Client: The target is TsaE, the tRNA threonylcarbamoyladenosine biosynthesis protein from Alkalibaculum: MKLRSNSPNETYDLGFTLGSYIEWGLIVCIEGEMGAGKTALSQGIIRGLGVVEKYITSPTYTLVNEYKVRDLSIYHFDVYRVGDYDELSAIGFEEYFNEGSIVVIEWADMIRENLPDNSIWINIERVDHENLREISIKGIEKLKKPLREELRKWEKI

The starting minibinder is: EAEREQARRIALFQRRQERVSRRIRRRVRRAGGRDRREARELLRRRARVLARLIEDHRAGIARDPEAFSEAQYQLIAFLERLIAEGQ

In silico complex, binder last:
Amino acid sequence: MKLRSNSPNETYDLGFTLGSYIEWGLIVCIEGEMGAGKTALSQGIIRGLGVVEKYITSPTYTLVNEYKVRDLSIYHFDVYRVGDYDELSAIGFEEYFNEGSIVVIEWADMIRENLPDNSIWINIERVDHENLREISIKGIEKLKKPLREELRKWEKI
Amino acid sequence: EAEREQARRIALFQRRQERVSRRIRRRVRRAGGRDRREARELLRRRARVLARLIEDHRAGIARDPEAFSEAQYQLIAFLERLIAEGQ
């Protein structure tokens, strides 16, 4: 499924819509070049999951930020500075995946081979116009069906 | 407040990292042969990752010391302690 965003605010709002339809136990993998909008998308997703904390920030210095919404744990990773999967494993990365959590990973393509096949993959790319972004989703069938209807308003022919 | 929310998230990270360190060190003490060697190698990889986090924090502080919270300064000392304990 291909979607379009015309601004950082639209990218955030798309993320919010996605987050509202994500079920527990899923892994949301985000890829794209630096400056494409991965952080705005991630912030939207995390807010759409129900996080009420005032600030949702990139986990640059801890590799991961944790949020909680009732019994759901939400883990936001940025793996840009990690050398390989073994380094993530050395800080307990596998402990974050379970039925009571949702994991959102920025720069996930750097560890693609170590992630489950059933994860959701979101690619965000710059296109020729200044603020225009093209957003592709693989694994959308793992999301609630009403989401597909909600996402049609973001589609471009 | 932003600093209070950040401090809470840092404390959760610290608690998890203490648990991970204890698990790996326990393996080193109780395992034999190949299993012990593998656990020691994991400690070495862990030390490299933790050192990189320290370096990133210090570089960020050098650029803008006023942007860093007390919890972030204390995290550096915490990470240094974990590295030393794994030696």

Consultant: Every structure and binding outcome here is a computational prediction, not an assay result.

Client: Is it true that F68W with L75M would leave binding unaffected?

Consultant: Yes, predicted binding is essentially unaffected. The binder's loop residue F68 rests against target Y61, and the larger tryptophan also reaches target T62. Position 75, in helix 3, goes from grazing T62 to making no steady contact. Some polar contacts from helix 1 disappear, perhaps offsetting the added packing. The start remains the working design.

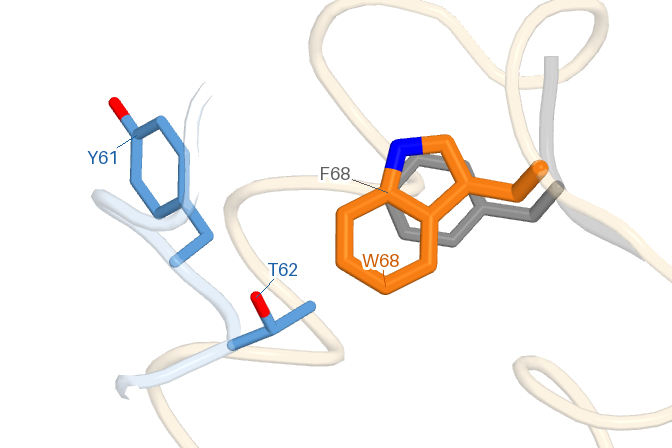
F68W near target Y61 and T62, with the old binder laid onto the new pose; old side chains are gray, new ones orange and target residues blue. Only one of the repeated predictions is pictured each time, with dashes for its possible hydrogen bonds; only those that persist from model to model count as bonds in the text.

Client: Does a candidate with R9Q and Y73R retain, exceed or fall short of the working design's binding?

Consultant: It exceeds it in the predictions, so both replacements carry forward. In helix 1, glutamine gives up arginine's salt bridge to target E53 but hydrogen-bonds to the backbone of target E66, a job suited to its amide. Binder E5 also stops crowding the like-charged E53. Position 73 makes no steady contact either way, so Q9 is the likelier cause, though it is not isolated.

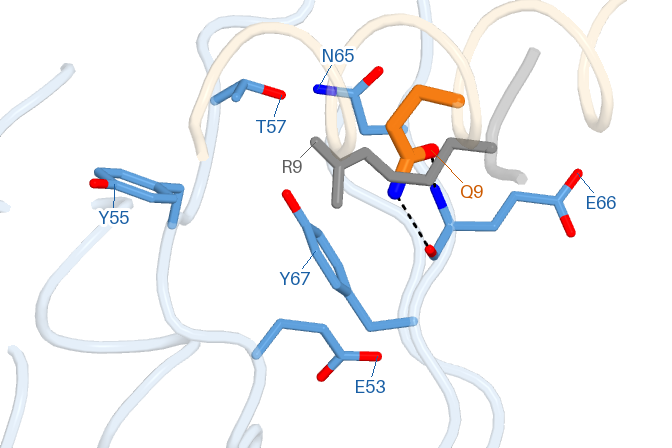
R9Q with target E53, N65, E66 and Y67.

Client: What happens if we go with V49Y and H57V?

Consultant: Predicted binding gets weaker. Both sit in helix 2. Tyrosine meets the same target residues as V49, E87 and I91, so its bulk finds no new partner. Valine still touches target Y61 but cannot make histidine's hydrogen bond to its backbone. Either could be responsible.

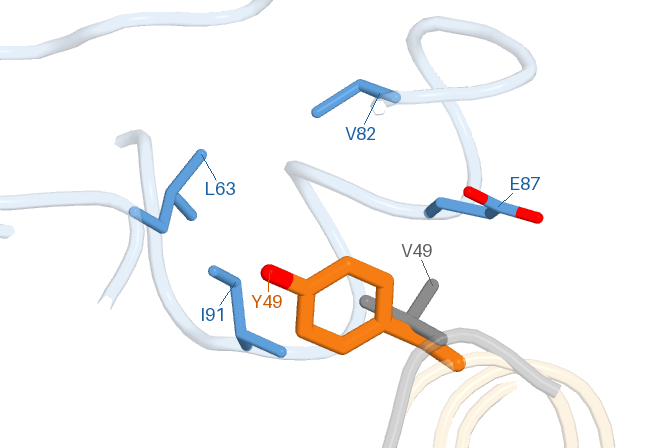
V49Y with target V82, E87 and I91.

Client: Are R23E and R52L bad news for binding?

Consultant: No, neither good nor bad, as modelled, and neither is kept. Binder R23 loses its salt bridge to target E95. R52, in helix 2, loses one to target E87, plus a hydrogen bond to the target's R81 backbone, and leucine only skims the surface. The contacts don't explain why these losses cost so little.

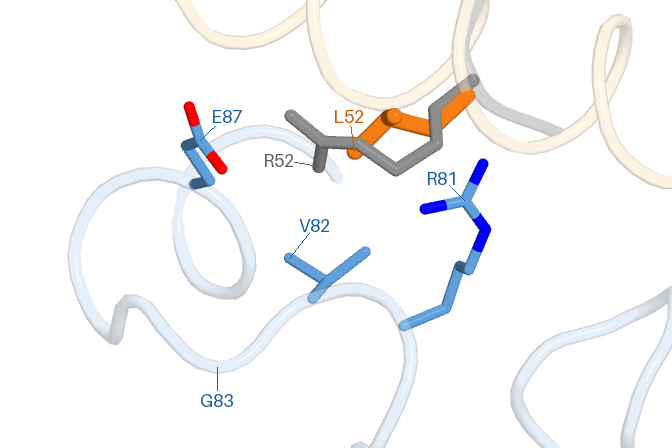
R52L with target R81, V82 and E87.

Client: Would A2L with I10Y leave binding unaffected?

Consultant: Yes, essentially no change is predicted. Leucine leans on target Y55 as alanine does, and tyrosine firms up I10's faint contact with target T62. Extra bulk at these helix 1 positions seems to add little, and the working design stands.

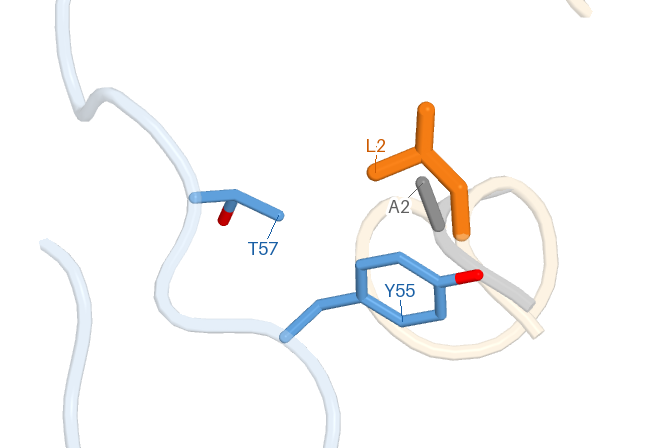
A2L with target Y55 and T57.

Client: How does a candidate with E1D and L42T compare with the working design?

Consultant: It exceeds it in predicted binding and takes its place. The binder's first residue brushes target Y55 with either acid, and the smaller, more polar threonine in helix 2 sits against target A90 as leucine does. These contacts don't account for the gain.

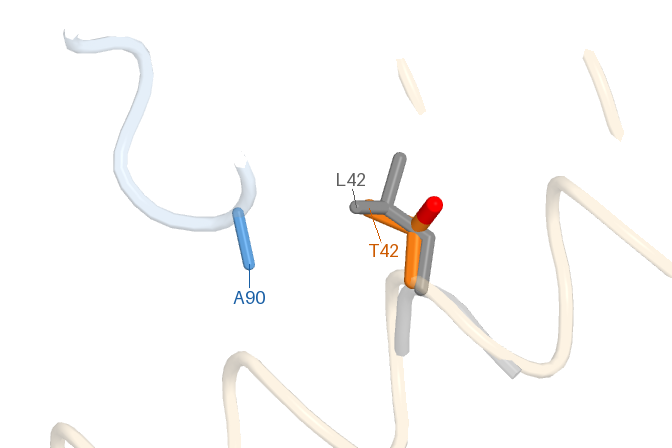
L42T beside target A90.

Client: What happens with R52W and H57F?

Consultant: Binding is expected to weaken. Tryptophan lies against target R81 and V82 but loses arginine's backbone hydrogen bond and salt bridge. Phenylalanine keeps histidine's packing with target Y61. Binder R48 also loses its bridge to target E87. Since the leucine candidate tolerates losing R52's bonds, ring bulk may be the trouble.

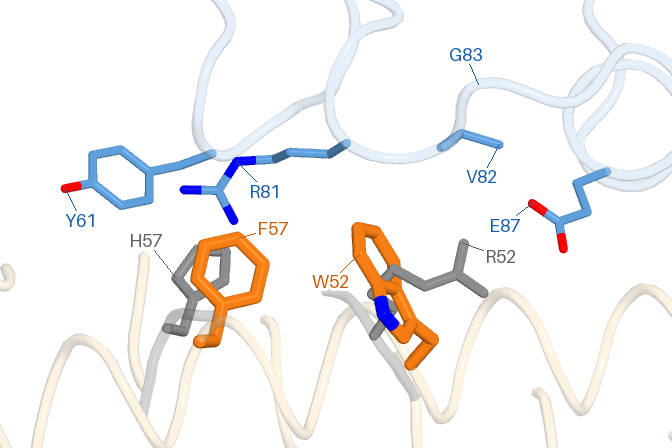
R52W and H57F with target Y61, R81, V82 and E87.

Client: Are R16Y and H57R bad news?

Consultant: Yes, the prediction is weaker binding. In helix 1, R16 bridges two target acids, E66 and E95, and hydrogen-bonds to target Y96. Tyrosine hydrogen-bonds to E95 and the target's G92 backbone, but has no charge to offer. R57 adds a bond to the target's Y61 backbone, so I suspect the lost salt bridges, though helix 2 sheds contacts too.

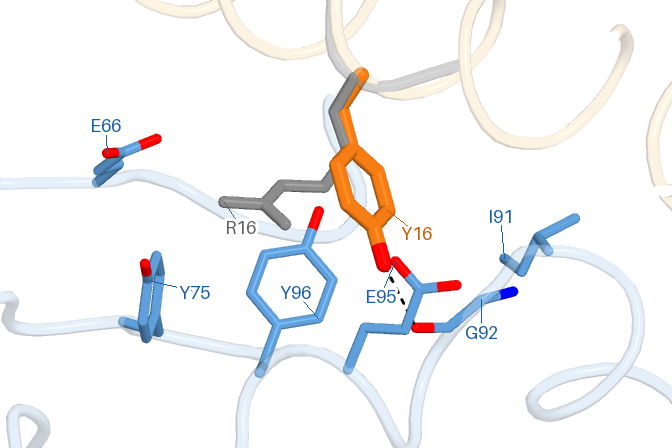
R16Y with target E66, G92, E95 and Y96.

Client: Is it true that R16I with Q17E would make no difference?

Consultant: No, predicted binding drops sharply. Isoleucine keeps only the packing against target Y96. Binder Q17 donates a hydrogen bond to the target's I91 backbone, which a charged glutamate cannot do. The pair also shifts the binder's charge toward negative opposite an acidic patch, which plausibly deepens the loss.

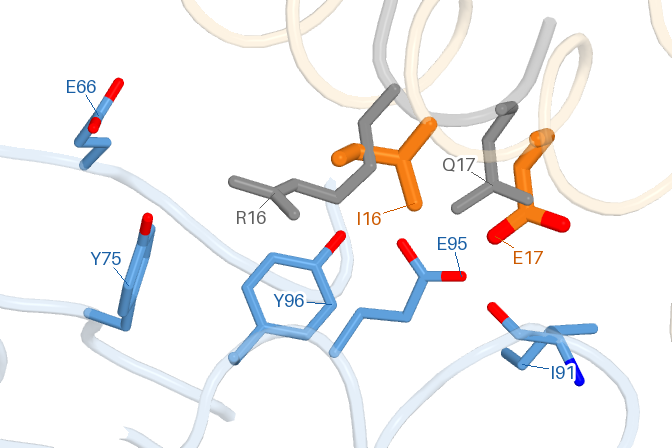
R16I and Q17E with target E66, I91, E95 and Y96.

Client: Does Q9H with Q17L retain, exceed or fall short of the working design's binding?

Consultant: It falls short in the model. Histidine preserves the bond to the target's E66 backbone and packs more widely, against target N65, E66 and Y67. Leucine touches target I91 but cannot bond to its backbone, and binder R16, R46 and R52 each lose a polar contact. That points toward position 17, without proving it.

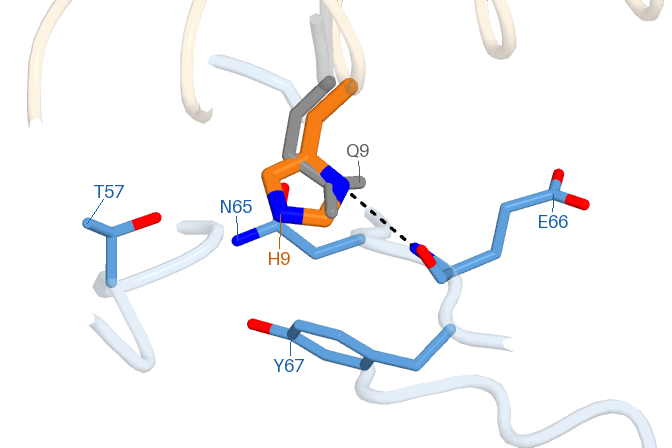
Q9H with target N65, E66 and Y67.

Client: What if we go with Q9L and R52Y?

Consultant: Predicted binding gets weaker. Leucine packs against target N65 and Y67 but forfeits the E66 backbone bond, and binder E5 again nears the like charge of target E53. Tyrosine rests on target R81 without either of arginine's polar links. The blame could lie at either position.

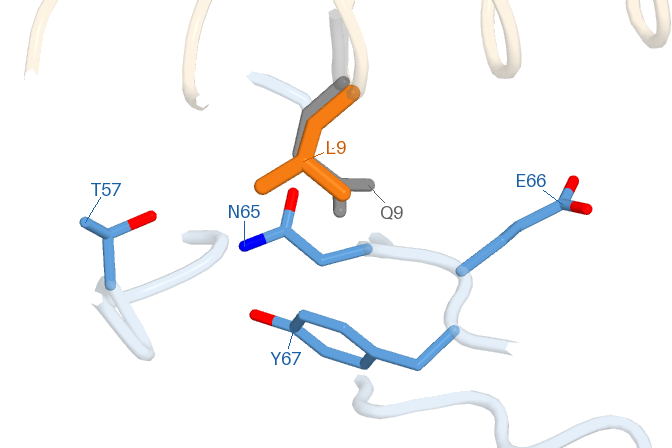
Q9L with target N65, E66 and Y67.

Client: Are Q17H and R52N bad news?

Consultant: Yes, very bad news for predicted binding. Histidine touches target I91 without glutamine's backbone bond, and the short asparagine hardly reaches target R81, losing the bridge to E87. Binder F13, V20 and R46 also lose contacts, suggesting that both helices sit less snugly.

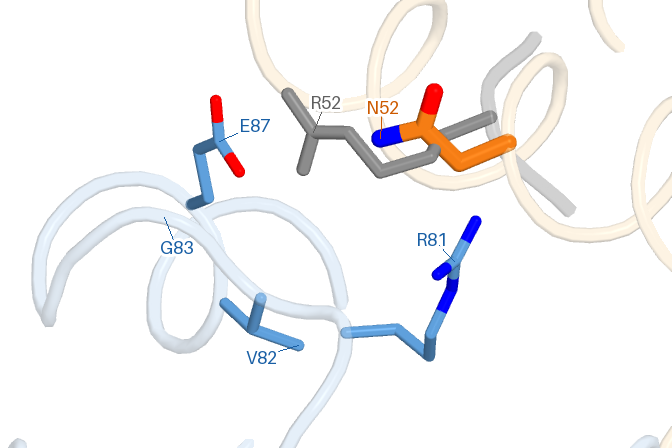
R52N with target R81, V82 and E87.

Client: Would A2R with L50F leave binding unaffected?

Consultant: No, predicted binding rises, and this becomes the working design. Arginine lies against target Y55 as alanine does, while position 50, in helix 2, still only grazes target I91. Binder R45 gains contact with target E87, and V20 loses I91. Added positive charge may suit this acidic target, but the contacts offer no clear cause.

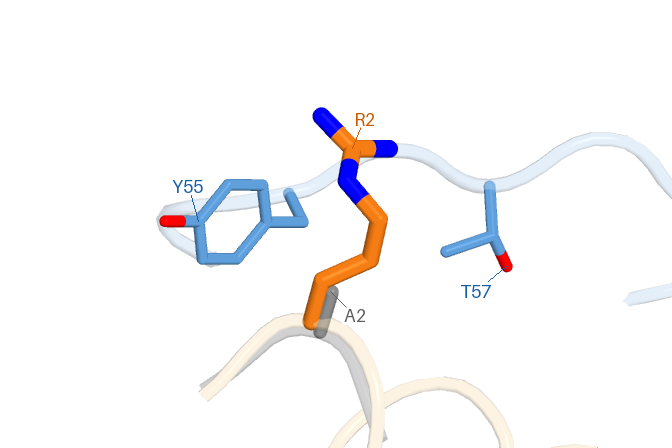
A2R with target Y55 and T57.

Client: How does a candidate with Q6E and L53Q compare?

Consultant: It retains about the same predicted binding, so it isn't adopted. In helix 1, glutamate settles against target T57, which Q6 only brushes. In helix 2, glutamine turns leucine's glancing contacts into a hydrogen bond to the target's Y61 backbone and packing with L63. The cost of taking polar groups out of water may cancel the benefit.

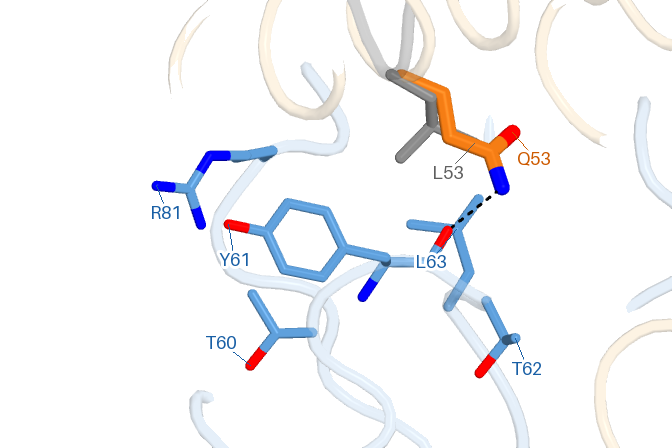
L53Q with target Y61, L63 and R81.

Client: What happens with E5I and L12W?

Consultant: Nothing really; predicted binding is roughly unchanged, and the working design stays. Isoleucine keeps target Y55 but loses T57. Binder L12 touches only target E66, whereas tryptophan hydrogen-bonds to it and spreads across V64, Y75 and Y96. Binder R16 meanwhile loses its bonds to E66 and Y96, so the ring seems to trade one set of contacts for another.

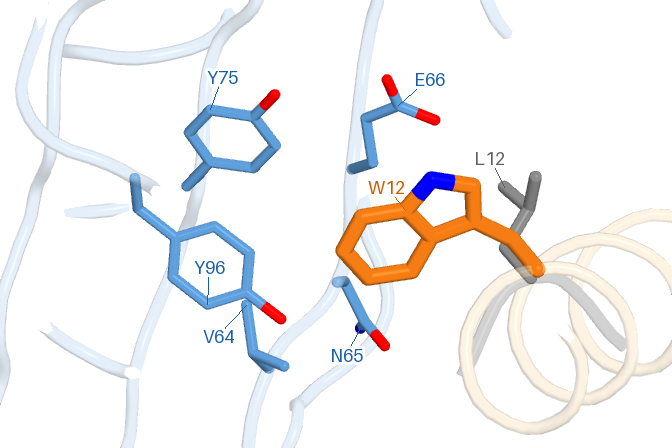
L12W with target V64, E66, Y75 and Y96.

Client: Are R2E and H57N bad news?

Consultant: No, neither good nor bad in the predictions, and neither is kept. Glutamate still lies against target Y55, and tolerating this reversal argues against charge at position 2 explaining the earlier gain. Asparagine keeps the packing with target Y61 and adds a hydrogen bond to its backbone.

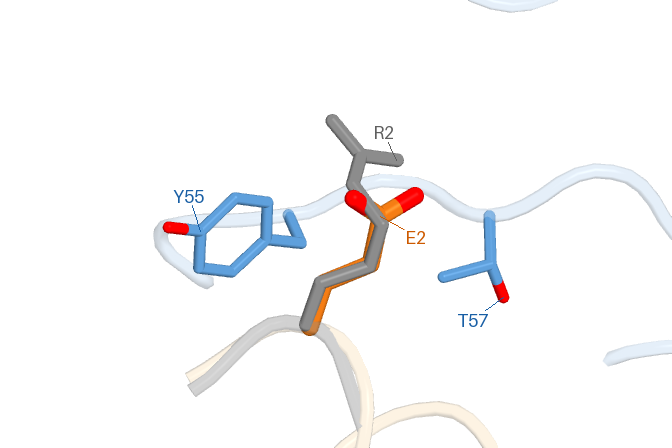
R2E with target Y55 and T57.

Client: Which design comes out best, and what does this target want?

Consultant: The best carries E1D, A2R, R9Q, L42T, L50F and Y73R. It is predicted to bind far better than the start, with a confidently modelled interface: DREREQARQIALFQRRQERVSRRIRRRVRRAGGRDRREARETLRRRARVFARLIEDHRAGIARDPEAFSEAQRQLIAFLERLIAEGQ

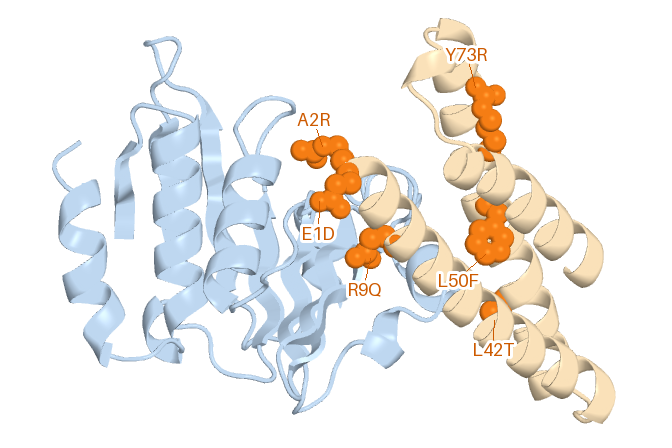
The final complex, with the target pale blue, the binder pale orange and side chains that differ from the start as orange spheres.

Consultant: The predictions favor two helices that pair arginines with the target's acids and hydrogen-bond to its backbone. On binder helix 1, they favor R16 between target E66 and E95, Q17 bonded to the I91 backbone, and Q9 bonded to the E66 backbone, with F13 covering T62 and V64. On binder helix 2, R45, R48 and R52 meet target D86 and E87, D56 pairs with R81, and V49 packs against I91. Target Y61 is met by binder F68 and a compact polar residue at 57, histidine or asparagine. Binder position 2 is permissive.

The predictions argue against removing the charge at 16, losing the backbone bond at 17, or putting large rings at 52, although leucine there is tolerated. Added bulk and extra contacts often bring no predicted gain. Because every replacement comes with a partner, each preference for a single position remains an inference.